User: The target is sulfopyruvate decarboxylase from a Deltaproteobacteria bacterium: MKDSVVHEVVDSLKEAGVKFVSYLPDSWFKKIYFRFLDDPDFITRPVSNEGVGVGLCCGAWLGGMKAVMLMENTGVRMACDQLARLGMSVGLPCFMIIPYRGDIGDKPTYAVAHGKTMLPVLEALQIPYLIVRDEGQIRQGIRRCLTTLSATNYHVALIMGAEVCVEDL
The starting nanobody is: QVQLQESGGGLVQAGGSLRLSCKASGIDLITYSTTWYRQAPGKERELVALILPGGNTITVDSVKGRFTISRDNVQNTVYLEMNNLKPEDTAVYYCNAVNPETLADYWGQGTQVTVSS

Structure prediction before any mutation:
Amino acid sequence: MKDSVVHEVVDSLKEAGVKFVSYLPDSWFKKIYFRFLDDPDFITRPVSNEGVGVGLCCGAWLGGMKAVMLMENTGVRMACDQLARLGMSVGLPCFMIIPYRGDIGDKPTYAVAHGKTMLPVLEALQIPYLIVRDEGQIRQGIRRCLTTLSATNYHVALIMGAEVCVEDL
Amino acid sequence: QVQLQESGGGLVQAGGSLRLSCKASGIDLITYSTTWYRQAPGKERELVALILPGGNTITVDSVKGRFTISRDNVQNTVYLEMNNLKPEDTAVYYCNAVNPETLADYWGQGTQVTVSS
């Protein structure tokens, strides 16, 4: 990920008032995690399970704090029960930023299941999403997602294509 | 040329009903997330309801049970059915369509809804 993209993501989240960051590491987002861990304006917590990360973000939102969960698109499948229970039954939202692994034009190997299932699962969970494929879209994408989430009290996903996540694509 | 045209606004007494329409040309709303926003004088524009490309709908708590969003794919039109209207529902209502995969973003010009007490 180019340093300009890392800055745009972090600065856009800060400008939107996001204070809490939960993440499960993904190789495409590696540089982003170090920026959050080094910035005292963020409360940053790694997790070992995507469902726990969703729960922490929902809890932060309940406590009046804007939050984000960073996870790979496998996390949508892994957190399916937590997303359904917290969003549909309890009414607590989680904002997610997700790399689009296994998208058309990506490598067809280990990422295929991720690319084939992410959007259908988001749709089944009734989760609105936007896909950003250009660096110039990141700021408006984050603002729009957080506006929708705050208005609806429901999950929203920002999906980042390989075009912004991977250098030398 | 892409155009969203809102209609169906007007003056109604409290407890009354209105049906807003957002007719699209130049795009197919079935591939868009379509959202109704409203803006009262001196207030920020706020989201009211949205319908996803797959047909799933979300409404905000303040209008839940009173407002219903729907889409007619043949007419290429998104509706907002507003029941049990209250004076606080008075606003200009805007239709917005966003393609979630391209971020193409279109707005209508708005329709006035006025609810008298």
């Amino acid at each position: 990920m180019k340093d300009s993209v890392v800055h745009e993501v972090v600065d856009s989240l800060k400008e939107a008032g996001v204070k809490f960051v939960s993440y499960l590491p993904d190789s495409w987002f590696k540089k982003i995690y170090f920026r959050f861990l080094d910035d005292p304006d963020f409360i940053t917590r790694p997790v070992s399970n995507e469902g726990v990360g969703v729960g922490l973000c929902c809890g932060a939102w309940l406590g009046g704090m804007k939050a984000v969960m960073l996870m790979e698109n496998t996390g949508v499948r892994m957190a399916c029960d937590q997303l359904a229970r917290l969003g549909m039954s309890v009414g607590l939202p989680c904002f997610m930023i997700i790399p689009y692994r296994g998208d058309i034009g990506d490598k067809p190997t280990y990422a295929v299941a991720h690319g084939k299932t992410m959007l259908p699962v988001l749709e089944a969970l009734q989760i609105p999403y936007l896909i950003v494929r250009d660096e110039g879209q990141i700021r408006q994408g984050i603002r729009r997602c957080l506006t929708t989430l705050s208005a609806t009290n429901y999950h929203v996903a920002l999906i980042m294509g390989a075009e912004v996540c991977v250098e030398d694509l | 040329q892409v155009q969203l045209q809102e209609s169906g606004g007007g003056l109604v007494q409290a407890g009354g009903s209105l049906r807003l329409s957002c007719k699209a040309s130049g795009i197919d709303l079935i591939t868009y997330s379509t959202t109704w926003y409203r803006q009262a004088p001196g207030k920020e524009r706020e989201l009211v309801a949205l319908i996803l490309p797959g047909g799933n709908t979300i409404t905000v708590d303040s209008v839940k049970g009173r407002f219903t969003i729907s889409r007619d794919n043949v007419q290429n039109t998104v509706y907002l059915e507003m029941n049990n209207l209250k004076p606080e529902d008075t606003a200009v209502y805007y239709c917005n369509a966003v393609n979630p995969e391209t971020l193409a973003d279109y707005w209508g010009q708005g329709t006035q809804v006025t609810v008298s007490s």
Where do they meet?

Advisor: The site spans the target's Tyr129 to Val132 strand, the loop before it, and a helix bearing Arg144, Thr148, Ala151 and Thr152. The nanobody's CDR3 lies against the strand and Arg144, CDR2 covers target Pro128, and framework residues touch the helix. Numbering is sequential along each chain, with no antibody scheme. All structures and outcomes here are computed predictions, not measurements.

User: Does Ser33Glu, in CDR1, leave the binder's affinity intact?

Advisor: Predicted affinity actually rises greatly. Ser33 has no consistent target contact, whereas the longer, negative glutamate forms a salt bridge with target Arg144. Binder Asp105 loses its own bridge to that arginine, but the exchange appears worthwhile. This mutant becomes the incumbent, the design on which further mutations are made.

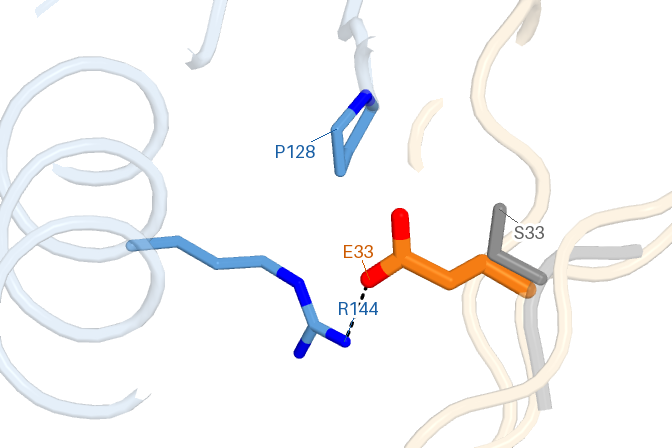
Ser33Glu beside target Pro128 and Arg144, with the old side chain gray, the new one orange and target residues blue. The close-ups each come from a single predicted structure, whose polar contacts are dashed; the text goes by what most predictions agree on, which may be fewer bonds.

User: Say whether Pro100Asp, in CDR3, raises binding.

Advisor: It doesn't; predicted binding falls sharply. Pro100 rests against target Tyr129 and Leu130 and shares a backbone hydrogen bond with Ile131. The mutant cannot be placed reliably, perhaps because proline's rigid, nonpolar ring shapes the loop for that pairing.

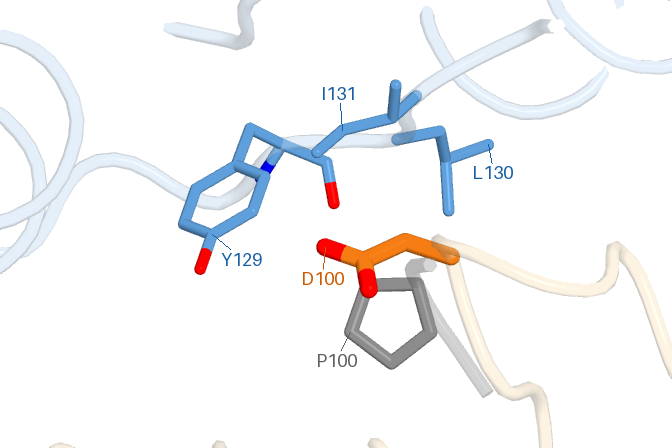
Pro100Asp overlaid on the incumbent's placement, near target Tyr129, Leu130 and Ile131.

User: Does Asn56Lys, in CDR2, compromise binding relative to the incumbent?

Advisor: Yes, severely, by prediction. Both side chains lie against target Gln126, so the contacts don't explain the loss. Asn56 stays.

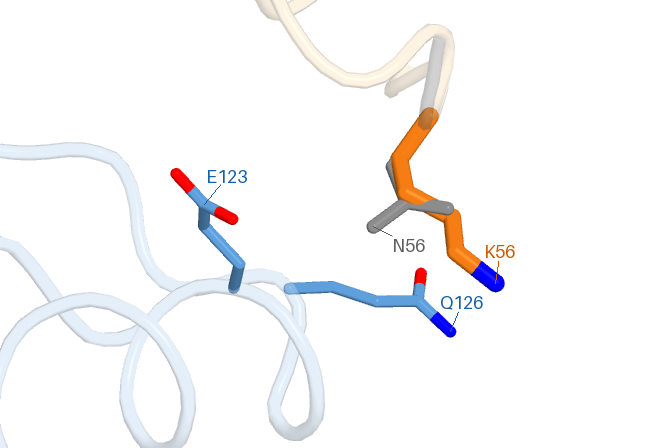
Asn56Lys with target Glu123 and Gln126.

User: If Leu103Met and Asp105Glu, in CDR3, were the only differences from the incumbent, would binding remain the same?

Advisor: No, it is predicted to increase. Flexible methionine keeps leucine's contacts with target Leu130 and Gln137 and adds Val132 and Gln140. Glu105, one carbon longer, forms a salt bridge with target Arg144, which Asp105 only grazes. Either could account for the gain, and both carry forward.

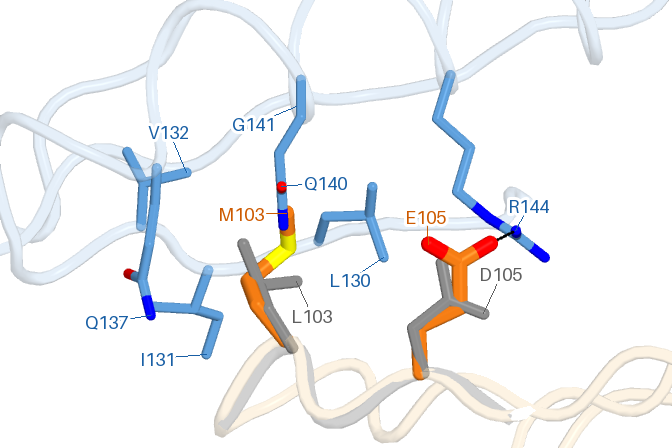
Leu103Met and Asp105Glu with target Leu130, Val132, Gln137, Gln140 and Arg144.

User: Do Asn56Gly and Met103Gln leave affinity intact?

Advisor: Yes, modelled affinity is about the same. Gly56 loses asparagine's hydrogen bond to the target's Glu123 backbone and most of its contact with Gln126. Gln103 gives up target Val132 and Gln140 but hydrogen-bonds to the Ile131 backbone. Gains and losses may cancel, and the incumbent stays.

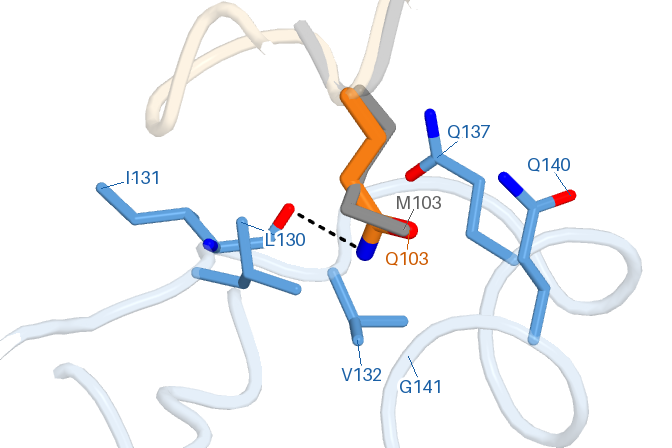
Met103Gln among target Leu130, Ile131, Val132, Gln137 and Gln140.

User: Say whether Glu33Asp with Val98Glu, in CDR3, raises binding.

Advisor: The pair lowers predicted binding greatly. In the incumbent, Glu33 pairs with target Arg144 while Val98 leans against it; the mutant has no dependable placement. Aspartate may be too short, or a charge may not suit valine's nonpolar spot. Neither is kept.

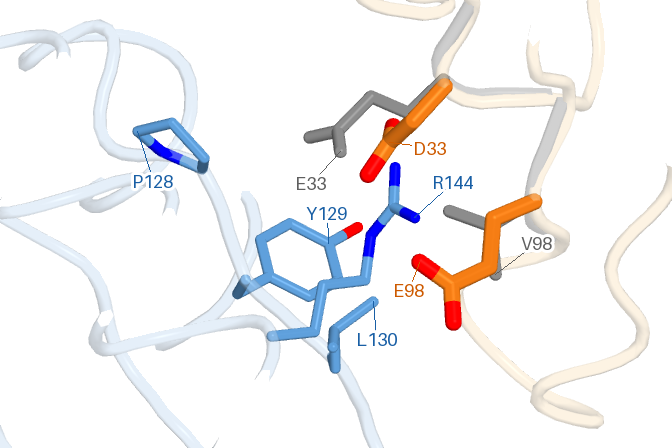
Glu33Asp and Val98Glu overlaid on the incumbent's placement, near target Leu130 and Arg144.

User: Do Ile58Leu, in CDR2, and Val98Ile compromise binding?

Advisor: No, they are a predicted improvement. Leu58 retains target Pro128 and Thr152 and also reaches Tyr154. Ile98 stays against target Arg144 and adds Leu130. These modest nonpolar changes probably fill the interface better, though their shares cannot be separated. Both join the incumbent.

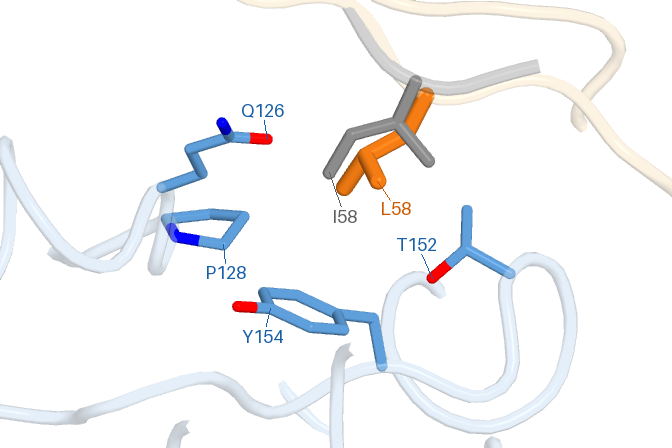
Ile58Leu with target Pro128, Thr152 and Tyr154.

User: If only Ile98Trp and Glu101Ile, in CDR3, were introduced, would binding remain the same?

Advisor: No, a steep decrease is expected. Ile98 fits against target Leu130 and Arg144, while Glu101 merely brushes Leu119, Tyr129, Ile131 and Arg133. The mutant's position is uncertain. Tryptophan may be too bulky, though losing the glutamate could also matter. The incumbent stands.

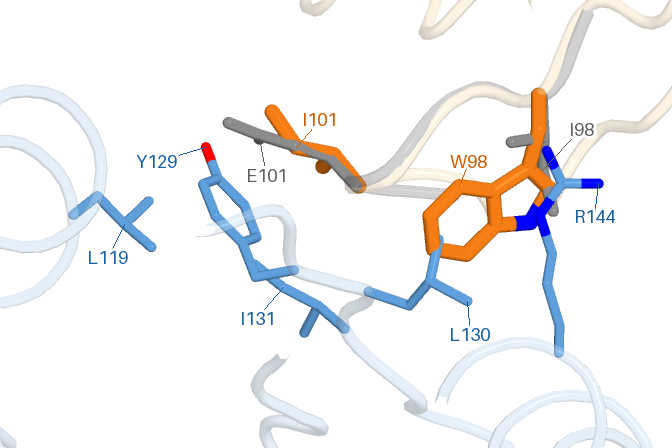
Ile98Trp and Glu101Ile overlaid on the incumbent's placement, near target Leu119, Leu130 and Arg144.

User: Does Met103Trp leave affinity intact?

Advisor: No, predicted affinity drops. Tryptophan keeps methionine's partners, adds target Ile131 and Gly141, and hydrogen-bonds to the Ile131 backbone. Binder Asp61 also gains a hydrogen bond to target Asn153, and binder Glu101 settles against Ile131. However, binder Thr35 and Thr102 lose their hydrogen bonds to target Arg144 and Gln137 respectively, and binder Ile98 leaves Leu130. The large ring seems to gain contacts at its neighbors' expense, so Met103 stays.

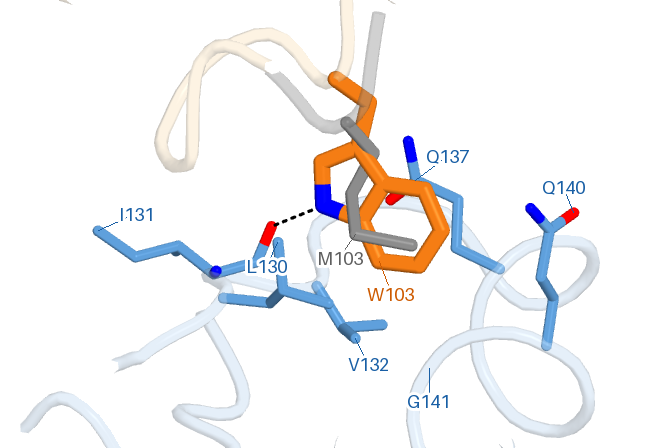
Met103Trp among target Leu130, Ile131, Val132, Gln137, Gln140 and Gly141.

User: Say whether Asn56Tyr with Ile98Pro raises binding.

Advisor: It doesn't; computed binding is far weaker. Asn56 meets target Gln126 and Ile98 meets Leu130 and Arg144, but the mutant has no trustworthy bound arrangement. Proline could distort the CDR3 backbone, or tyrosine could crowd the CDR2 contact. Both are dropped.

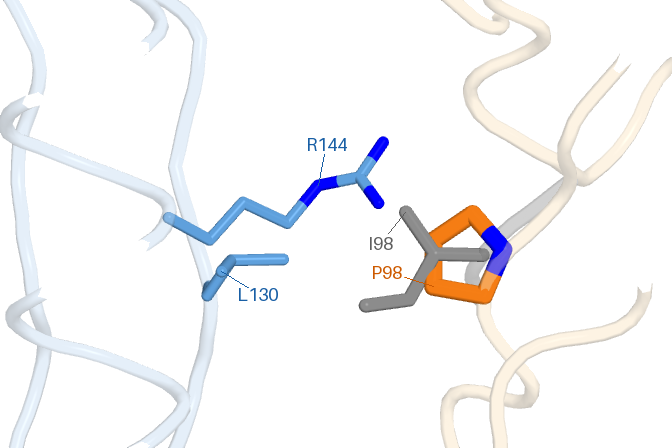
Ile98Pro overlaid on the incumbent's placement, beside target Leu130 and Arg144.

User: Do Leu52Pro and Asn56Asp, both in CDR2, compromise binding?

Advisor: Yes, the predicted loss is large. Leu52 covers target Gln126 and Pro128, whereas proline makes no lasting contact. Asp56 still touches Gln126, but its negative charge may be unwelcome near target Glu123. Either could be responsible, and neither is retained.

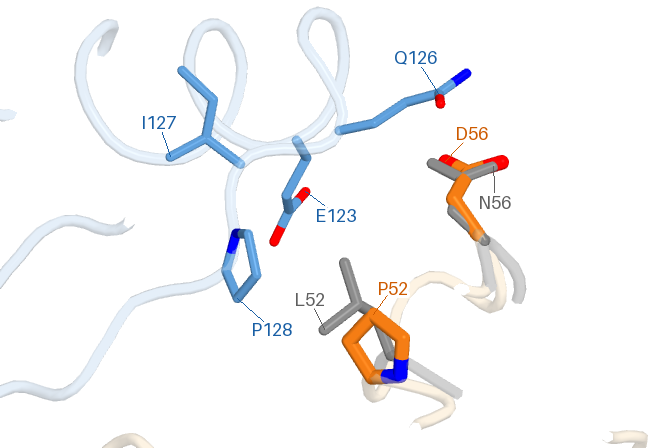
Leu52Pro and Asn56Asp with target Glu123, Gln126 and Pro128.

User: With Ile98Phe and Pro100Phe as the only differences, would binding remain the same?

Advisor: No, it is predicted to fall greatly. Ile98 and Pro100 sit against the target strand, with Pro100 bonded to the Ile131 backbone. The mutant cannot be positioned with confidence. Two aromatic rings may not fit there, however hydrophobic they are. The incumbent holds.

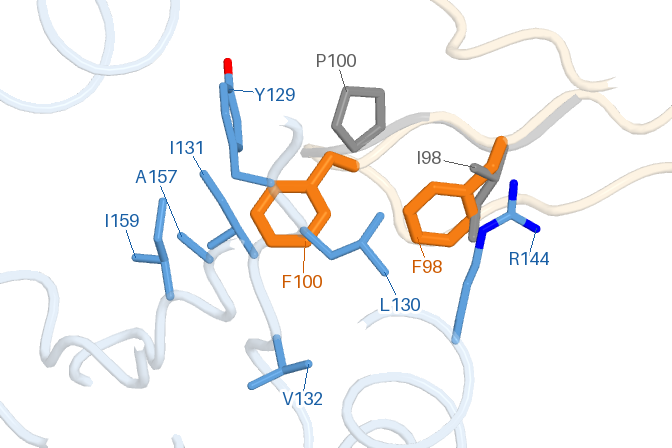
Ile98Phe and Pro100Phe overlaid on the incumbent's placement, near target Tyr129, Leu130, Ile131 and Arg144.

User: Do Asn56Arg and the CDR3 mutation Asn96Ser leave affinity intact?

Advisor: No, modelled affinity drops sharply. Arg56 keeps the contact with target Gln126 and adds a hydrogen bond to it. The shorter Ser96 loses asparagine's hydrogen bond to target Arg144, and binder Thr35 loses its own as well. That may be costly, but so may a long positive side chain at 56, given the lysine result. Both asparagines stay.

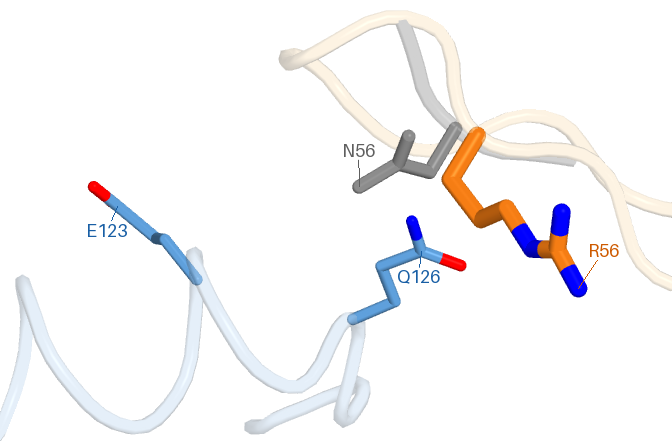
Asn56Arg beside target Glu123 and Gln126.

User: Say whether Leu50Asn, in CDR2, raises binding.

Advisor: It doesn't; predicted binding is much lower. Both residues only skim target Thr148, so the contacts offer no explanation. Leucine might support the binder's own surface in a way a polar amide cannot, and it stays.

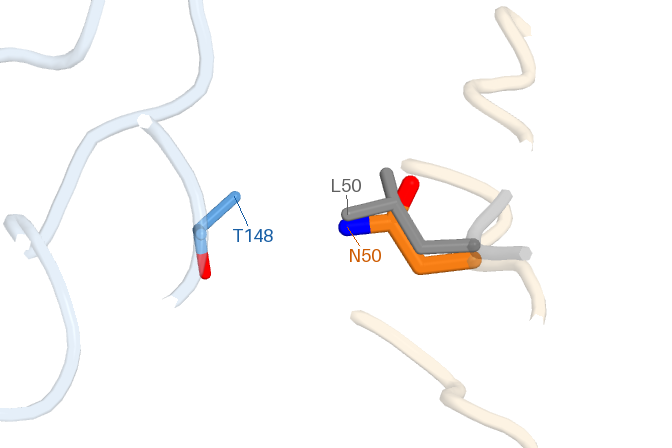
Leu50Asn beside target Thr148.

User: Do Pro100Trp and Glu101Tyr compromise binding?

Advisor: Yes, heavily, in the prediction. Pro100 holds target Tyr129 and the Ile131 backbone, with Glu101 at the fringe. The mutant's contacts are too uncertain to read. Losing proline's shape is again a plausible cause, though tyrosine may contribute. Neither carries forward.

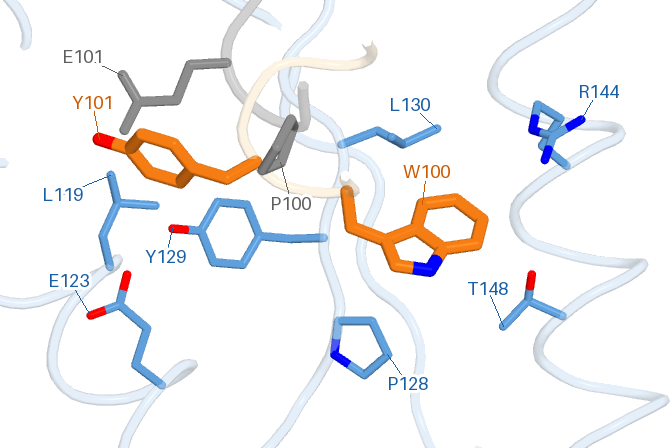
Pro100Trp and Glu101Tyr with target Leu119, Tyr129, Leu130 and Arg144.

User: If Leu58Tyr and Glu105Ile were the only changes, would binding remain the same?

Advisor: No, a large decrease is computed. Leu58 nestles among target Pro128, Thr152 and Tyr154, while Glu105 hydrogen-bonds to Gln140 and pairs with Arg144. No reliable complex emerges for the mutant. Tyrosine may overfill its space, and isoleucine cannot make glutamate's polar bonds. The incumbent remains.

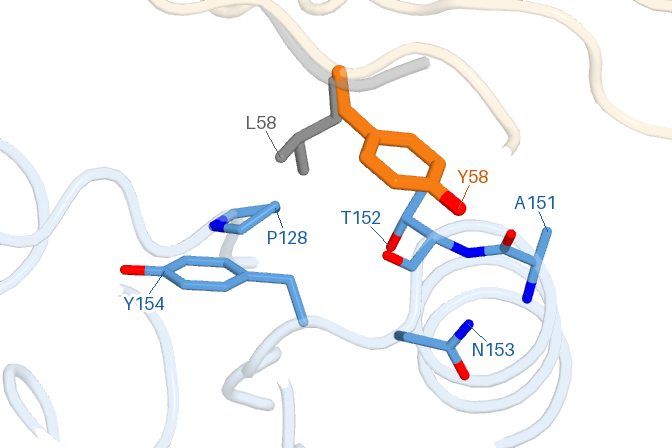
Leu58Tyr overlaid on the incumbent's placement, near target Pro128, Thr152 and Tyr154.

User: Do Leu52Tyr and Leu58Asp leave affinity intact?

Advisor: No, expected affinity falls steeply. Both leucines touch target Pro128, and where the mutant would sit is unclear. That largely nonpolar patch may reject aspartate's charge, tyrosine's bulk or both. The leucines stay.

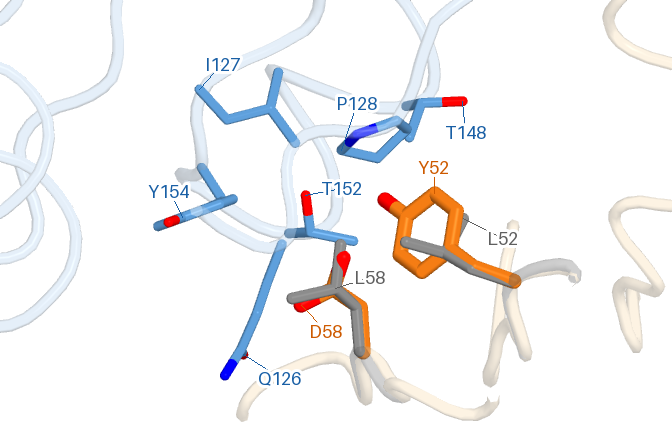
Leu52Tyr and Leu58Asp overlaid on the incumbent's placement, near target Gln126, Pro128, Thr152 and Tyr154.

User: Say whether Pro100Glu with Glu101Asn raises binding.

Advisor: It doesn't; predicted binding is far lower. The incumbent has Pro100 paired with the target strand and Glu101 lightly touching it, while the mutant lacks a credible placement. This fits a need for proline at 100, although Asn101's effect is not isolated. Neither is adopted.

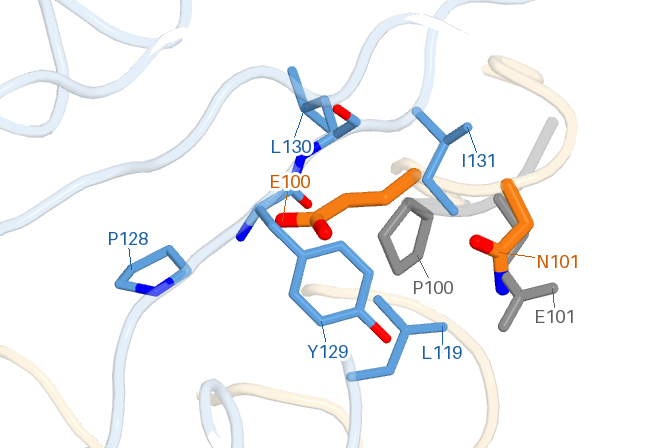
Pro100Glu and Glu101Asn overlaid on the incumbent's placement, near target Tyr129, Leu130 and Ile131.

User: Which design is best overall?

Advisor: The one carrying Ser33Glu, Ile58Leu, Val98Ile, Leu103Met and Asp105Glu. It is predicted to bind far better than the start, with a confidently modelled interface.
Its sequence is: QVQLQESGGGLVQAGGSLRLSCKASGIDLITYETTWYRQAPGKERELVALILPGGNTLTVDSVKGRFTISRDNVQNTVYLEMNNLKPEDTAVYYCNAINPETMAEYWGQGTQVTVSS

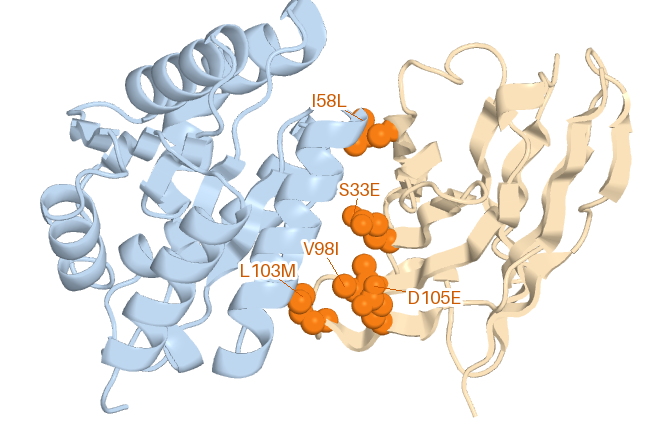
The final complex, with the target pale blue, the binder pale orange and side chains that differ from the start as orange spheres.

User: What does this target want from a binder?

Advisor: The predictions favor surrounding target Arg144 with salt bridges from binder Glu33 and Glu105 and hydrogen bonds from Thr35 and Asn96. Of these, Glu33 has the clearest individual support.

Along the target strand, they favor a medium aliphatic side chain at binder position 98, proline at 100 with its backbone bond to target Ile131, and flexible methionine at 103, where glutamine may be tolerated. Around target Pro128, they favor binder leucines at 52 and 58 and a small, neutral residue such as asparagine at 56. Binder Leu47 and Val60 cover the helix near target Ala151, and binder Leu50 is worth keeping despite its faint contact.

They disfavor replacing binder Pro100, placing lysine at 56 or enlarging 103 to tryptophan. Aromatic rings at 52, 58 or 98, acids at 56, 58 or 98, and proline at 52 or 98 also fare poorly, though that evidence comes only from paired mutations.